Mutational analysis of a minibinder against ribonuclease VapC

The target was the bacterial ribonuclease VapC: MPGTLVDANVWIAAVFTTHPCHRRARTALQKATPAAPAVFCRSTQQSFLRLASTPALLKAYGAEGVSNRDALVALDALLALPQVCEREEPPGLVAQWRRLAARETASLKVWMDAYLTAFAINSGLRLVTLDHDFKSYEAHGLELVLLNP

The starting design was a 77-residue minibinder: MSPRELERRIKRLLRRIERRERRRRRRRRDDDDDDDDEGEERLIRFLRYMLSALDSGSPSLIGLILAYIAVAIYVNR

A model of the two together, with the target as the first chain:
Amino acid sequence: MPGTLVDANVWIAAVFTTHPCHRRARTALQKATPAAPAVFCRSTQQSFLRLASTPALLKAYGAEGVSNRDALVALDALLALPQVCEREEPPGLVAQWRRLAARETASLKVWMDAYLTAFAINSGLRLVTLDHDFKSYEAHGLELVLLNP
Amino acid sequence: MSPRELERRIKRLLRRIERRERRRRRRRRDDDDDDDDEGEERLIRFLRYMLSALDSGSPSLIGLILAYIAVAIYVNR
């Protein structure tokens, strides 16, 4: 079983118990092992921290008052898990990312989606996410685990 | 959750992981660097940090609760 690049929305769901997908996210992370880890990259760390410190989102999950320092402690807790690791950008990432992102439309979202897809493909990782938009990347070789119905 | 309840939960989790790690060390004959506590030692250090942080009051209680929920993922496997 390969390791899994975990999208920030899954990390968020795992940490906030009132999140609708909390159990699914938790179960997905519990399947990881040191040999087939749940993986953070720099971009998903940044996305996690931004989401965890977003006031409107915190209010929705009953977690008002989470500061940047609190978000960092939550990130450090996840990184402390034996089945969780950081991975650096794989070889060939930039070329793959640009190829996937070069659409004829303008889209802010495609930049990050293509980046995570390229990271997963070139690292030999699956991607786990709550975001259905990743379905379109399976045709390009993405191994997708979609947790949200 | 109160600071005292969180402290009790962290201590219980820490003791359980430390006991598991001691059993793991006894079963290891020697030279397997892959299993030499790299994964669980990191978690043990983090749990000790959480107890120290709870004592000093920084980071805040809500940050430590979120951290506890995160580390509890490991134990509930």
């Amino acid at each position: 079983m390969p390791g899994t690049l975990v999208d920030a929305n899954v990390w968020i769901a795992a940490v906030f118990t009132t999140h609708p997908c909390h159990r699914r996210a938790r179960t997905a992370l519990q399947k990881a092992t040191p040999a087939a880890p749940a993986v953070f990259c720099r971009s998903t760390q940044q996305s996690f921290l931004r989401l965890a410190s977003t006031p409107a989102l915190l209010k929705a999950y009953g977690a008002e008052g989470v500061s940047n320092r609190d978000a960092l402690v939550a990130l450090d807790a996840l990184l402390a898990l034996p089945q969780v690791c950081e991975r650096e950008e794989p070889p060939g990432l930039v070329a793959q990312w640009r190829r996937l992102a070069a659409r004829e439309t303008a889209s802010l979202k495609v930049w990050m989606d293509a980046y995570l897809t390229a990271f997963a493909i070139n690292s030999g990782l699956r991607l786990v996410t709550l975001d259905h938009d990743f379905k379109s990347y399976e045709a390009h070789g993405l191994e997708l685990v979609l947790l949200n119905p | 959750m109160s600071p005292r309840e969180l402290e009790r939960r962290i201590k219980r989790l820490l003791r359980r992981i430390e006991r598991r790690e001691r059993r793991r060390r006894r079963r290891r004959r020697d030279d397997d660097d892959d299993d030499d506590d790299e994964g669980e030692e990191r978690l043990i250090r983090f749990l000790r940090y959480m107890l120290s942080a709870l004592d000093s009051g920084s980071p805040s209680l809500i940050g430590l609760i979120l951290a506890y929920i995160a580390v509890a993922i490991y134990v509930n496997r």

All structures were computed, and every statement about binding rests on a prediction for the modelled interface rather than on a measurement.

Trial 1 changed the binder's Ser60 to Lys, Ala67 to Ile and Ile69 to Leu. The serine had hydrogen-bonded to target Asp70, the alanine lay against target Val73, and the isoleucine against target Val15 and Thr17. Set against the starting design, the first incumbent, predicted binding was far inferior. No reliable complex emerged; a lost hydrogen bond or crowding at position 67 may have contributed.

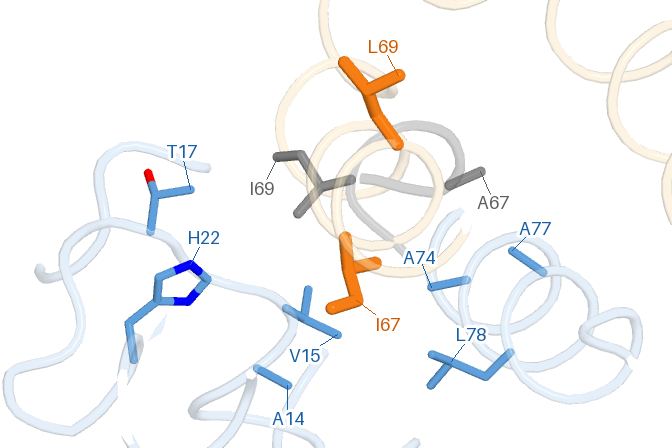
Ile69 to Leu and Ala67 to Ile near target Val15, Thr17 and Ala77, with old side chains gray, new ones orange and target residues blue. Here and below, any dashes link polar atoms that lie close in one sampled model; the text goes by what most predictions agree on, which may be fewer bonds.

Trial 2 changed Glu40 to Lys, Leu43 to Gln, Phe46 to His and Ser58 to Asn. Only Phe46 had made substantial contact, covering target Asp76, Ala77 and Ala80. The variant was expected to bind much less avidly than the incumbent. Its placement was uncertain, perhaps because polar groups suited the target's alanines poorly.

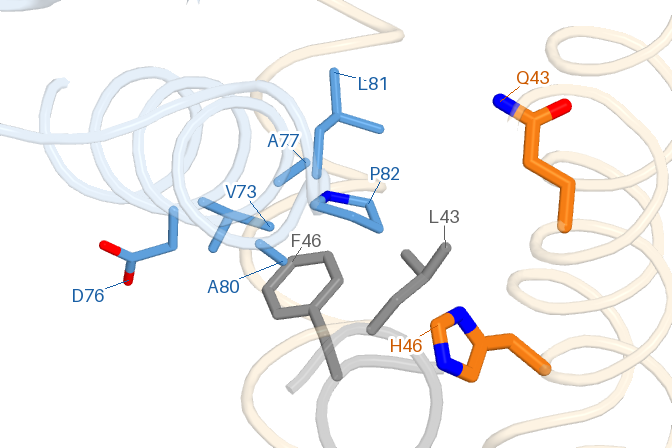
Phe46 to His and Leu43 to Gln, overlaid on the incumbent's pose near target Ala77, Ala80 and Pro82.

Trial 3 changed Arg4 to Glu, Asp37 to Glu, Ala72 to Glu and Arg77 to Gln. The first two lay off the interface, Ala72 grazed target Arg26, and Arg77 hydrogen-bonded to the backbone of target Gln30. The prediction was that this variant probably bound about as well as the incumbent, which was retained. Gln77 kept the hydrogen bond, suggesting that it needed no charge, while Glu72 only brushed the target.

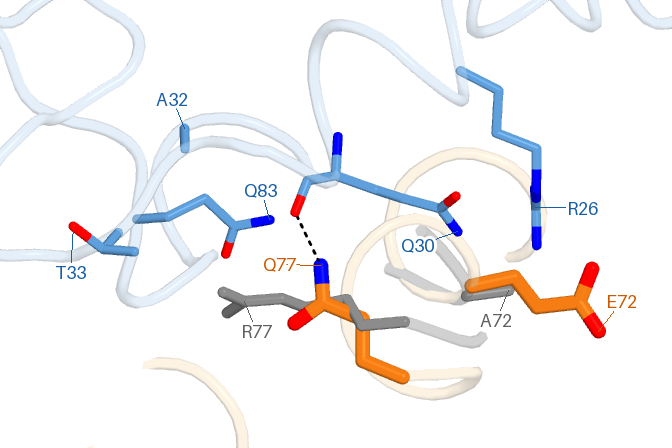
Arg77 to Gln and Ala72 to Glu near target Arg26 and Gln30.

Trial 4 changed Leu43 to Tyr, Phe46 to Tyr and Ile73 to Lys. Leu43 had skimmed target Ala80 and Pro82, Phe46 covered the neighbouring alanine patch, and Ile73 rested on target Leu29. Against the incumbent, computed binding was far inferior. The complex could not be modelled reliably, possibly because hydroxyls and a charge were unwelcome on these nonpolar surfaces.

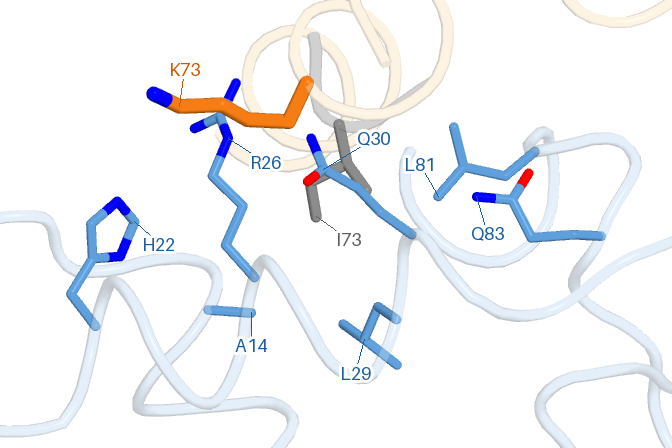
Ile73 to Lys, overlaid on the incumbent's pose near target Arg26, Leu29 and Gln30.

Trial 5 changed Arg28 to Gly, Asp36 to Met, Pro59 to Val and Asn76 to Asp. The first two had no steady contacts, Pro59 touched target Arg69 and Val73, and the backbone of Asn76 hydrogen-bonded to target Gln30. The variant was predicted to bind more avidly and became the incumbent. Met36 reached target Pro34, Val59 stayed on target Val73, and the new Asp76 formed a salt bridge with target Arg26. The added packing and charge pairing plausibly outweighed the loss of Ser60's backbone hydrogen bond, although no mutation was isolated.

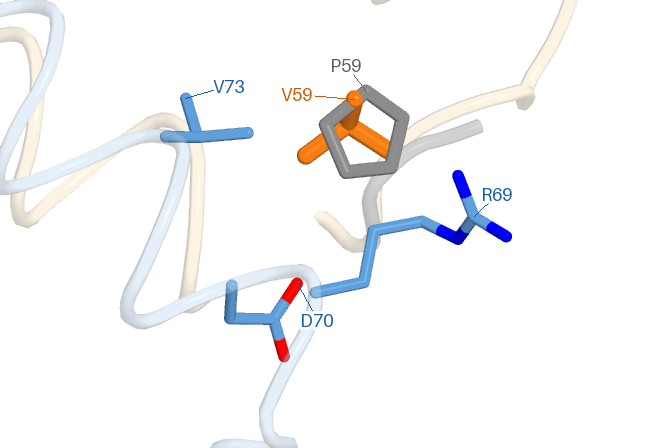
Pro59 to Val near target Arg69, Asp70 and Val73.

Trial 6 changed Gly39 to Ser, Phe46 to Trp and Ile62 to Thr. These had respectively grazed target Ala80 and Pro82, covered the alanine patch, and contacted target Val66. Relative to the incumbent, the modelled variant probably bound worse. Trp46 kept the same partners, Ser39 met target Pro82, and Thr62 added target Asp70. However, the binder's Arg42 lost its hydrogen bonds to the backbone of target Leu79 and Leu81, perhaps displaced by its enlarged helical neighbours.

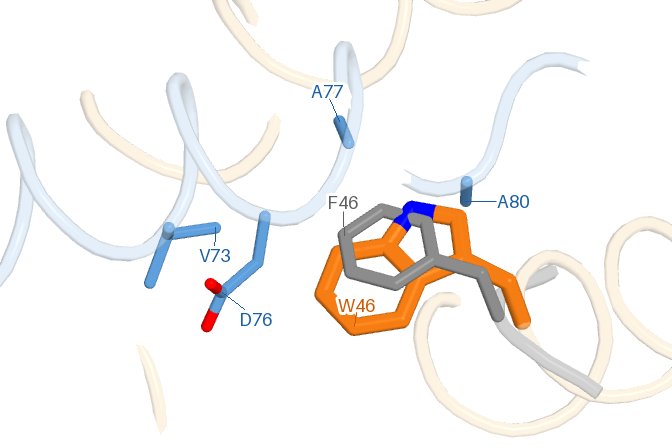
Phe46 to Trp near target Asp76, Ala77 and Ala80.

Trial 7 changed Arg42 to Leu, Val59 to Gly, Tyr74 to Phe and Arg77 to Gln. Arg42 had bonded to the backbone of target Leu79, Leu81 and Val84, Val59 touched target Val73, Tyr74 lay on target Pro82, and Arg77 grazed target Gln30. Predicted binding was far inferior to the incumbent's. Phe74 shifted toward target Leu29 and Leu81, Gly59 lost contact, and the binder's Ala70 and Val71 left target Ala77. Leucine cannot donate side-chain hydrogen bonds to backbone carbonyls, which likely mattered at position 42.

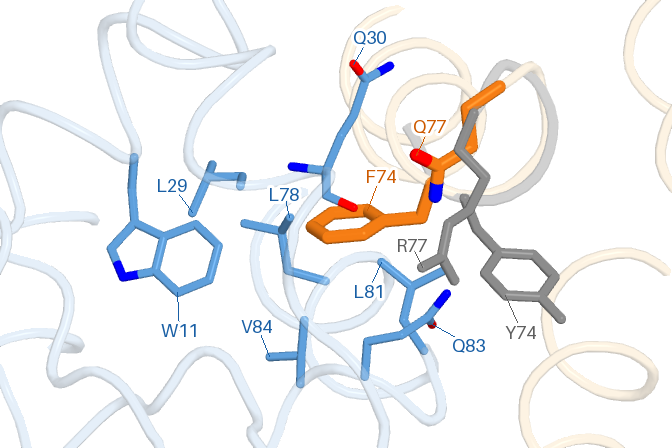
Tyr74 to Phe and Arg77 to Gln near target Leu29, Gln30, Leu81 and Gln83.

Trial 8 changed Ile62 to Val, Leu66 to Phe, Ala72 to Ile and Tyr74 to Phe. Ile62 had touched target Val66, Leu66 target Val15, Phe16 and Val66, and Tyr74 target Pro82, while Ala72 was free. The variant was expected to bind much less avidly than the incumbent. Phe66 added target Ala74 and Phe74 again moved toward target Leu29, but the binder's Ile69 and Ala70 lost contacts. The new rings may have shifted the third helix out of its close fit.

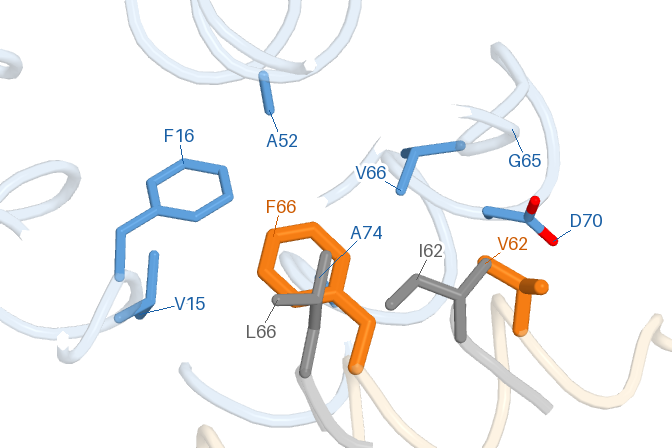
Leu66 to Phe and Ile62 to Val near target Val15, Phe16 and Val66.

Trial 9 changed Leu43 to Ile, Ala67 to Pro and Ile69 to Lys. Leu43 had contacted target Ala80 and Pro82, Ala67 brushed target Val73 and Ala77, and Ile69 lay on target Val15 and Thr17. By prediction, the variant probably bound far worse than the incumbent. No dependable arrangement was found; proline may have disrupted the third helix, and lysine was an unlikely match for valine.

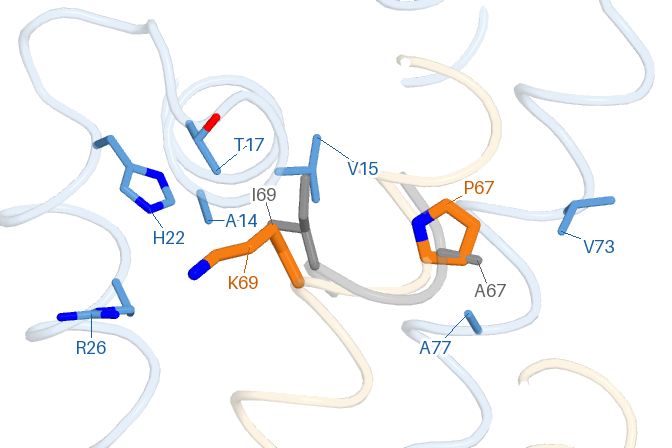
Ile69 to Lys and Ala67 to Pro near target Val15, Thr17 and Val73.

Trial 10 changed Ser60 to Asn, Ile69 to Ser and Ala70 to Met. Ser60 had bonded to target Asp70, Ile69 covered target Val15 and Thr17, and Ala70 sat against target Ala77 and Leu78. Computed binding was far inferior to the incumbent's. The binder could not be placed with confidence, perhaps because methionine overfilled a space suited to alanine.

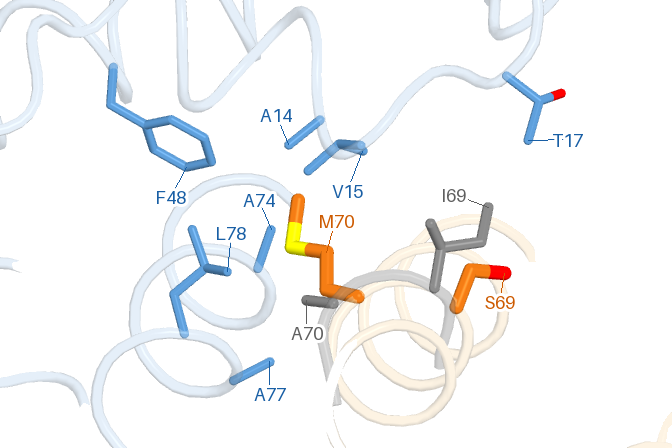
Ala70 to Met and Ile69 to Ser near target Val15, Ala77 and Leu78.

Trial 11 changed Phe46 to Asp, Ser60 to Lys, Leu66 to Ile and Ala67 to Phe. The originals had respectively met the target's alanine patch, Asp70, Val15 and Phe16, and, lightly, Val73. The variant was expected to bind much less avidly than the incumbent. Its position was unresolved. Among several possible causes, Asp46 would have faced a like charge in target Asp76.

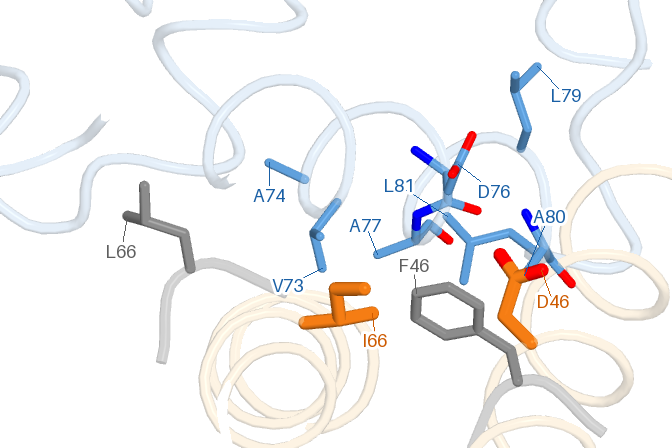
Leu66 to Ile and Phe46 to Asp, overlaid on the incumbent's pose near target Ala74, Asp76 and Ala80.

Trial 12 changed Leu43 to Phe, Ser60 to His and Leu66 to Val. Leu43 had touched target Ala80 and Pro82, Ser60 bonded to target Asp70, and Leu66 spanned target Val15, Phe16 and Val66. Relative to the incumbent, the modelled variant probably bound far worse. No trustworthy complex resulted; histidine may have fitted poorly beside the aspartate, and valine may have lacked leucine's reach.

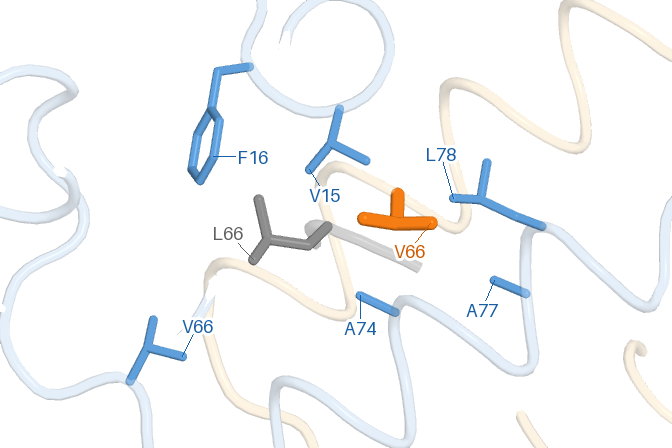
Leu66 to Val near target Val15, Phe16 and Val66.

Trial 13 changed Tyr49 to Met, Ile73 to Glu and Arg77 to Gly. Tyr49 and Arg77 had only grazed the target, whereas Ile73 rested on target Leu29 and bonded through its backbone to target Gln30. Against the incumbent, predicted binding was far inferior. Glu73 kept the backbone bond but lost the leucine contact, and Ala70 left target Ala77, suggesting that a nonpolar residue at position 73 helped seat the helix.

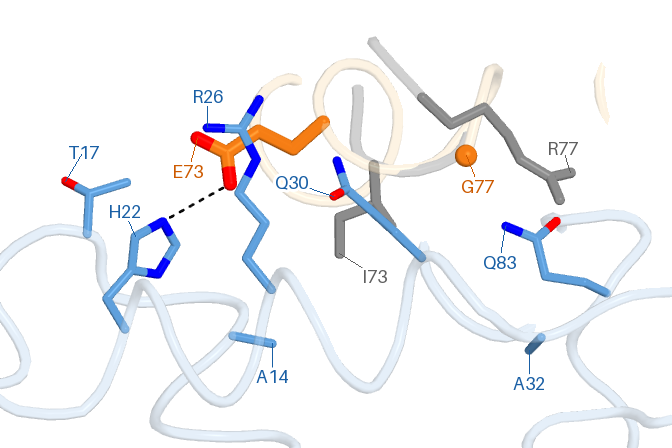
Ile73 to Glu and Arg77 to Gly near target Arg26 and Gln30.

Trial 14 changed Glu40 to Ile, Ala70 to Lys, Ile73 to Lys and Asp76 to Phe. Glu40 had skimmed target Pro82, Ala70 met target Ala77 and Leu78, Ile73 met target Leu29, and Asp76 paired with target Arg26. The variant was predicted to bind much less avidly than the incumbent. It had no well-defined placement, plausibly because two charges entered nonpolar sites while the salt bridge was removed.

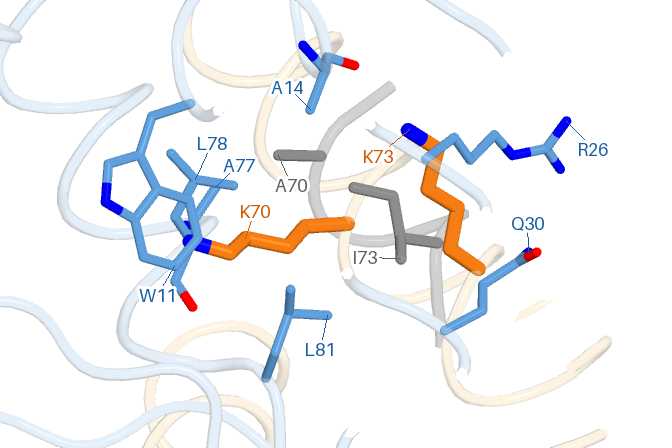
Ile73 to Lys and Ala70 to Lys, overlaid on the incumbent's pose near target Arg26, Ala77 and Leu78.

Trial 15 changed Asp32 to Glu, Ile69 to Thr and Tyr74 to Glu. Asp32 had no steady partner, Ile69 lay on target Val15 and Thr17, and Tyr74 on target Pro82. By prediction, the variant probably bound better, and it became the incumbent. Thr69, branched like isoleucine, kept both contacts, while Glu74 lay along target Leu81 and Pro82 and hydrogen-bonded to target Gln83. Ala72 and Arg77 gained hydrogen bonds to target Arg26 and Ala32, respectively. This polar network may explain the gain, though the mutations were not separated.

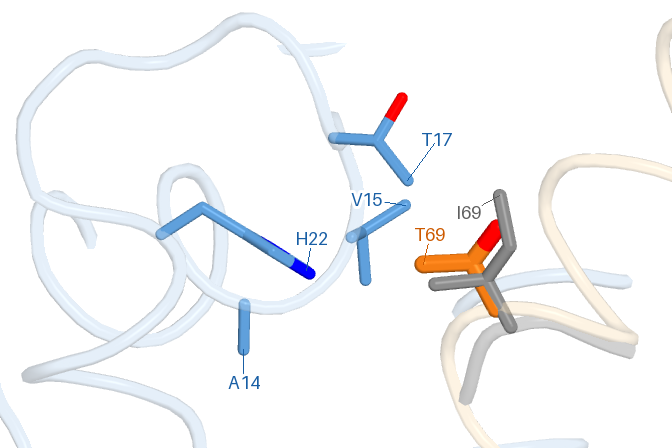
Ile69 to Thr near target Val15, Thr17 and His22.

Trial 16 changed Ile10 to Leu, Leu43 to Met and Ala72 to Arg. Ile10 lay off the interface, Leu43 brushed target Ala80 and Pro82, and the backbone of Ala72 bonded to target Arg26. Computed binding was inferior to the incumbent's. Met43 reached target Leu81, but Arg72 sat near target Arg26, where it was probably repelled, and Glu74 lost its bond to target Gln83.

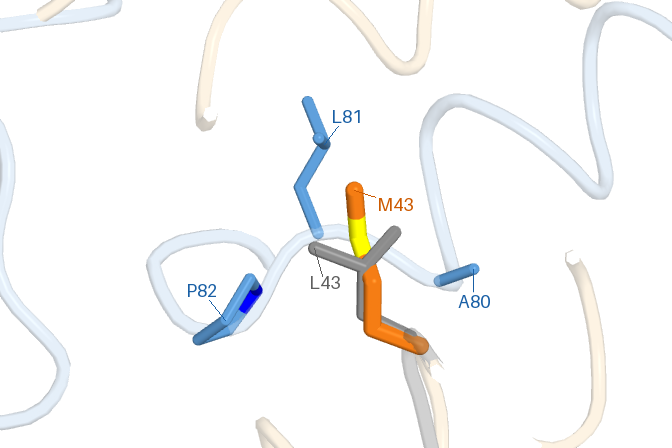
Leu43 to Met near target Ala80, Leu81 and Pro82.

Trial 17 changed Asp34 to Arg, Phe46 to Ile and Ser52 to Arg. Only Phe46 had steady contacts, with target Asp76, Ala77 and Ala80. The variant was expected to bind less avidly than the incumbent. Ile46 kept those partners and neither arginine engaged the target, so the mutated sites offered no clear explanation. Elsewhere, despite some new contacts, Leu66 left target Val15 and Glu74 left target Leu81 and Gln83, suggesting a shift in seating.

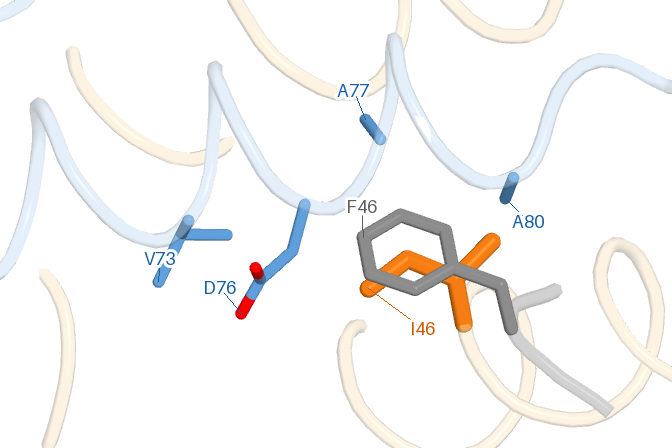
Phe46 to Ile near target Asp76, Ala77 and Ala80.

Trial 18 changed Arg42 to Met, Ala67 to Val and Thr69 to Ile. Arg42 had bonded to the backbone of target Leu79, Leu81 and Val84, Ala67 grazed target Val73, Ala74 and Ala77, and Thr69 touched target Val15 and Thr17. Relative to the incumbent, the modelled variant probably bound far worse. No reliable complex was obtained. Because isoleucine had been tolerated at position 69 earlier, the lost arginine bonds or added bulk at position 67 were likelier causes.

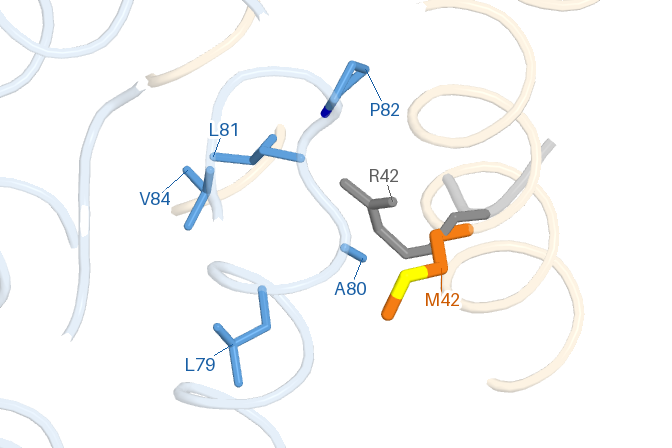
Arg42 to Met, overlaid on the incumbent's pose near target Leu79, Leu81 and Val84.

The best design came from trial 15 and also carried the mutations of trial 5. It had a confidently modelled interface and was predicted to bind better than the starting design: MSPRELERRIKRLLRRIERRERRRRRRGRDDEDDDMDEGEERLIRFLRYMLSALDSGSVSLIGLILAYTAVAIEVDR

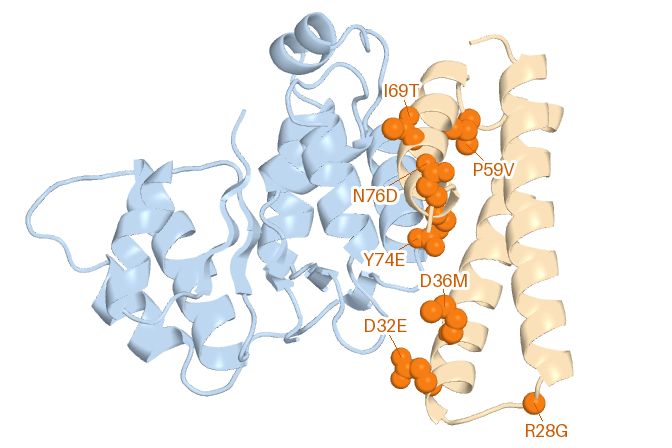
The final complex, with the target pale blue, the binder pale orange and side chains that differ from the start as orange spheres.

The predictions favored a closely fitted nonpolar center, although every preference was inferred from grouped mutations. On the binder, this meant Phe46 over target Ala77 and Ala80, Leu66 against target Val15 and Phe16, Ile73 on target Leu29, and small alanines at positions 67 and 70. Threonine or isoleucine suited position 69, with Met36, Val59 and Ile62 adding nonpolar contact. Around that center they favored specific polar partners: Arg42 for the backbone of target Leu79, Leu81 and Val84, Ser60 for target Asp70, Glu74 for target Gln83, Asp76 for target Arg26, and a hydrogen-bond donor at position 77 for target Gln30. They disfavored replacing Arg42, Phe46 or Ser60, enlarging positions 67 or 70, putting charge at positions 69 or 73, phenylalanine at positions 66 or 74, and positive charge beside target Arg26.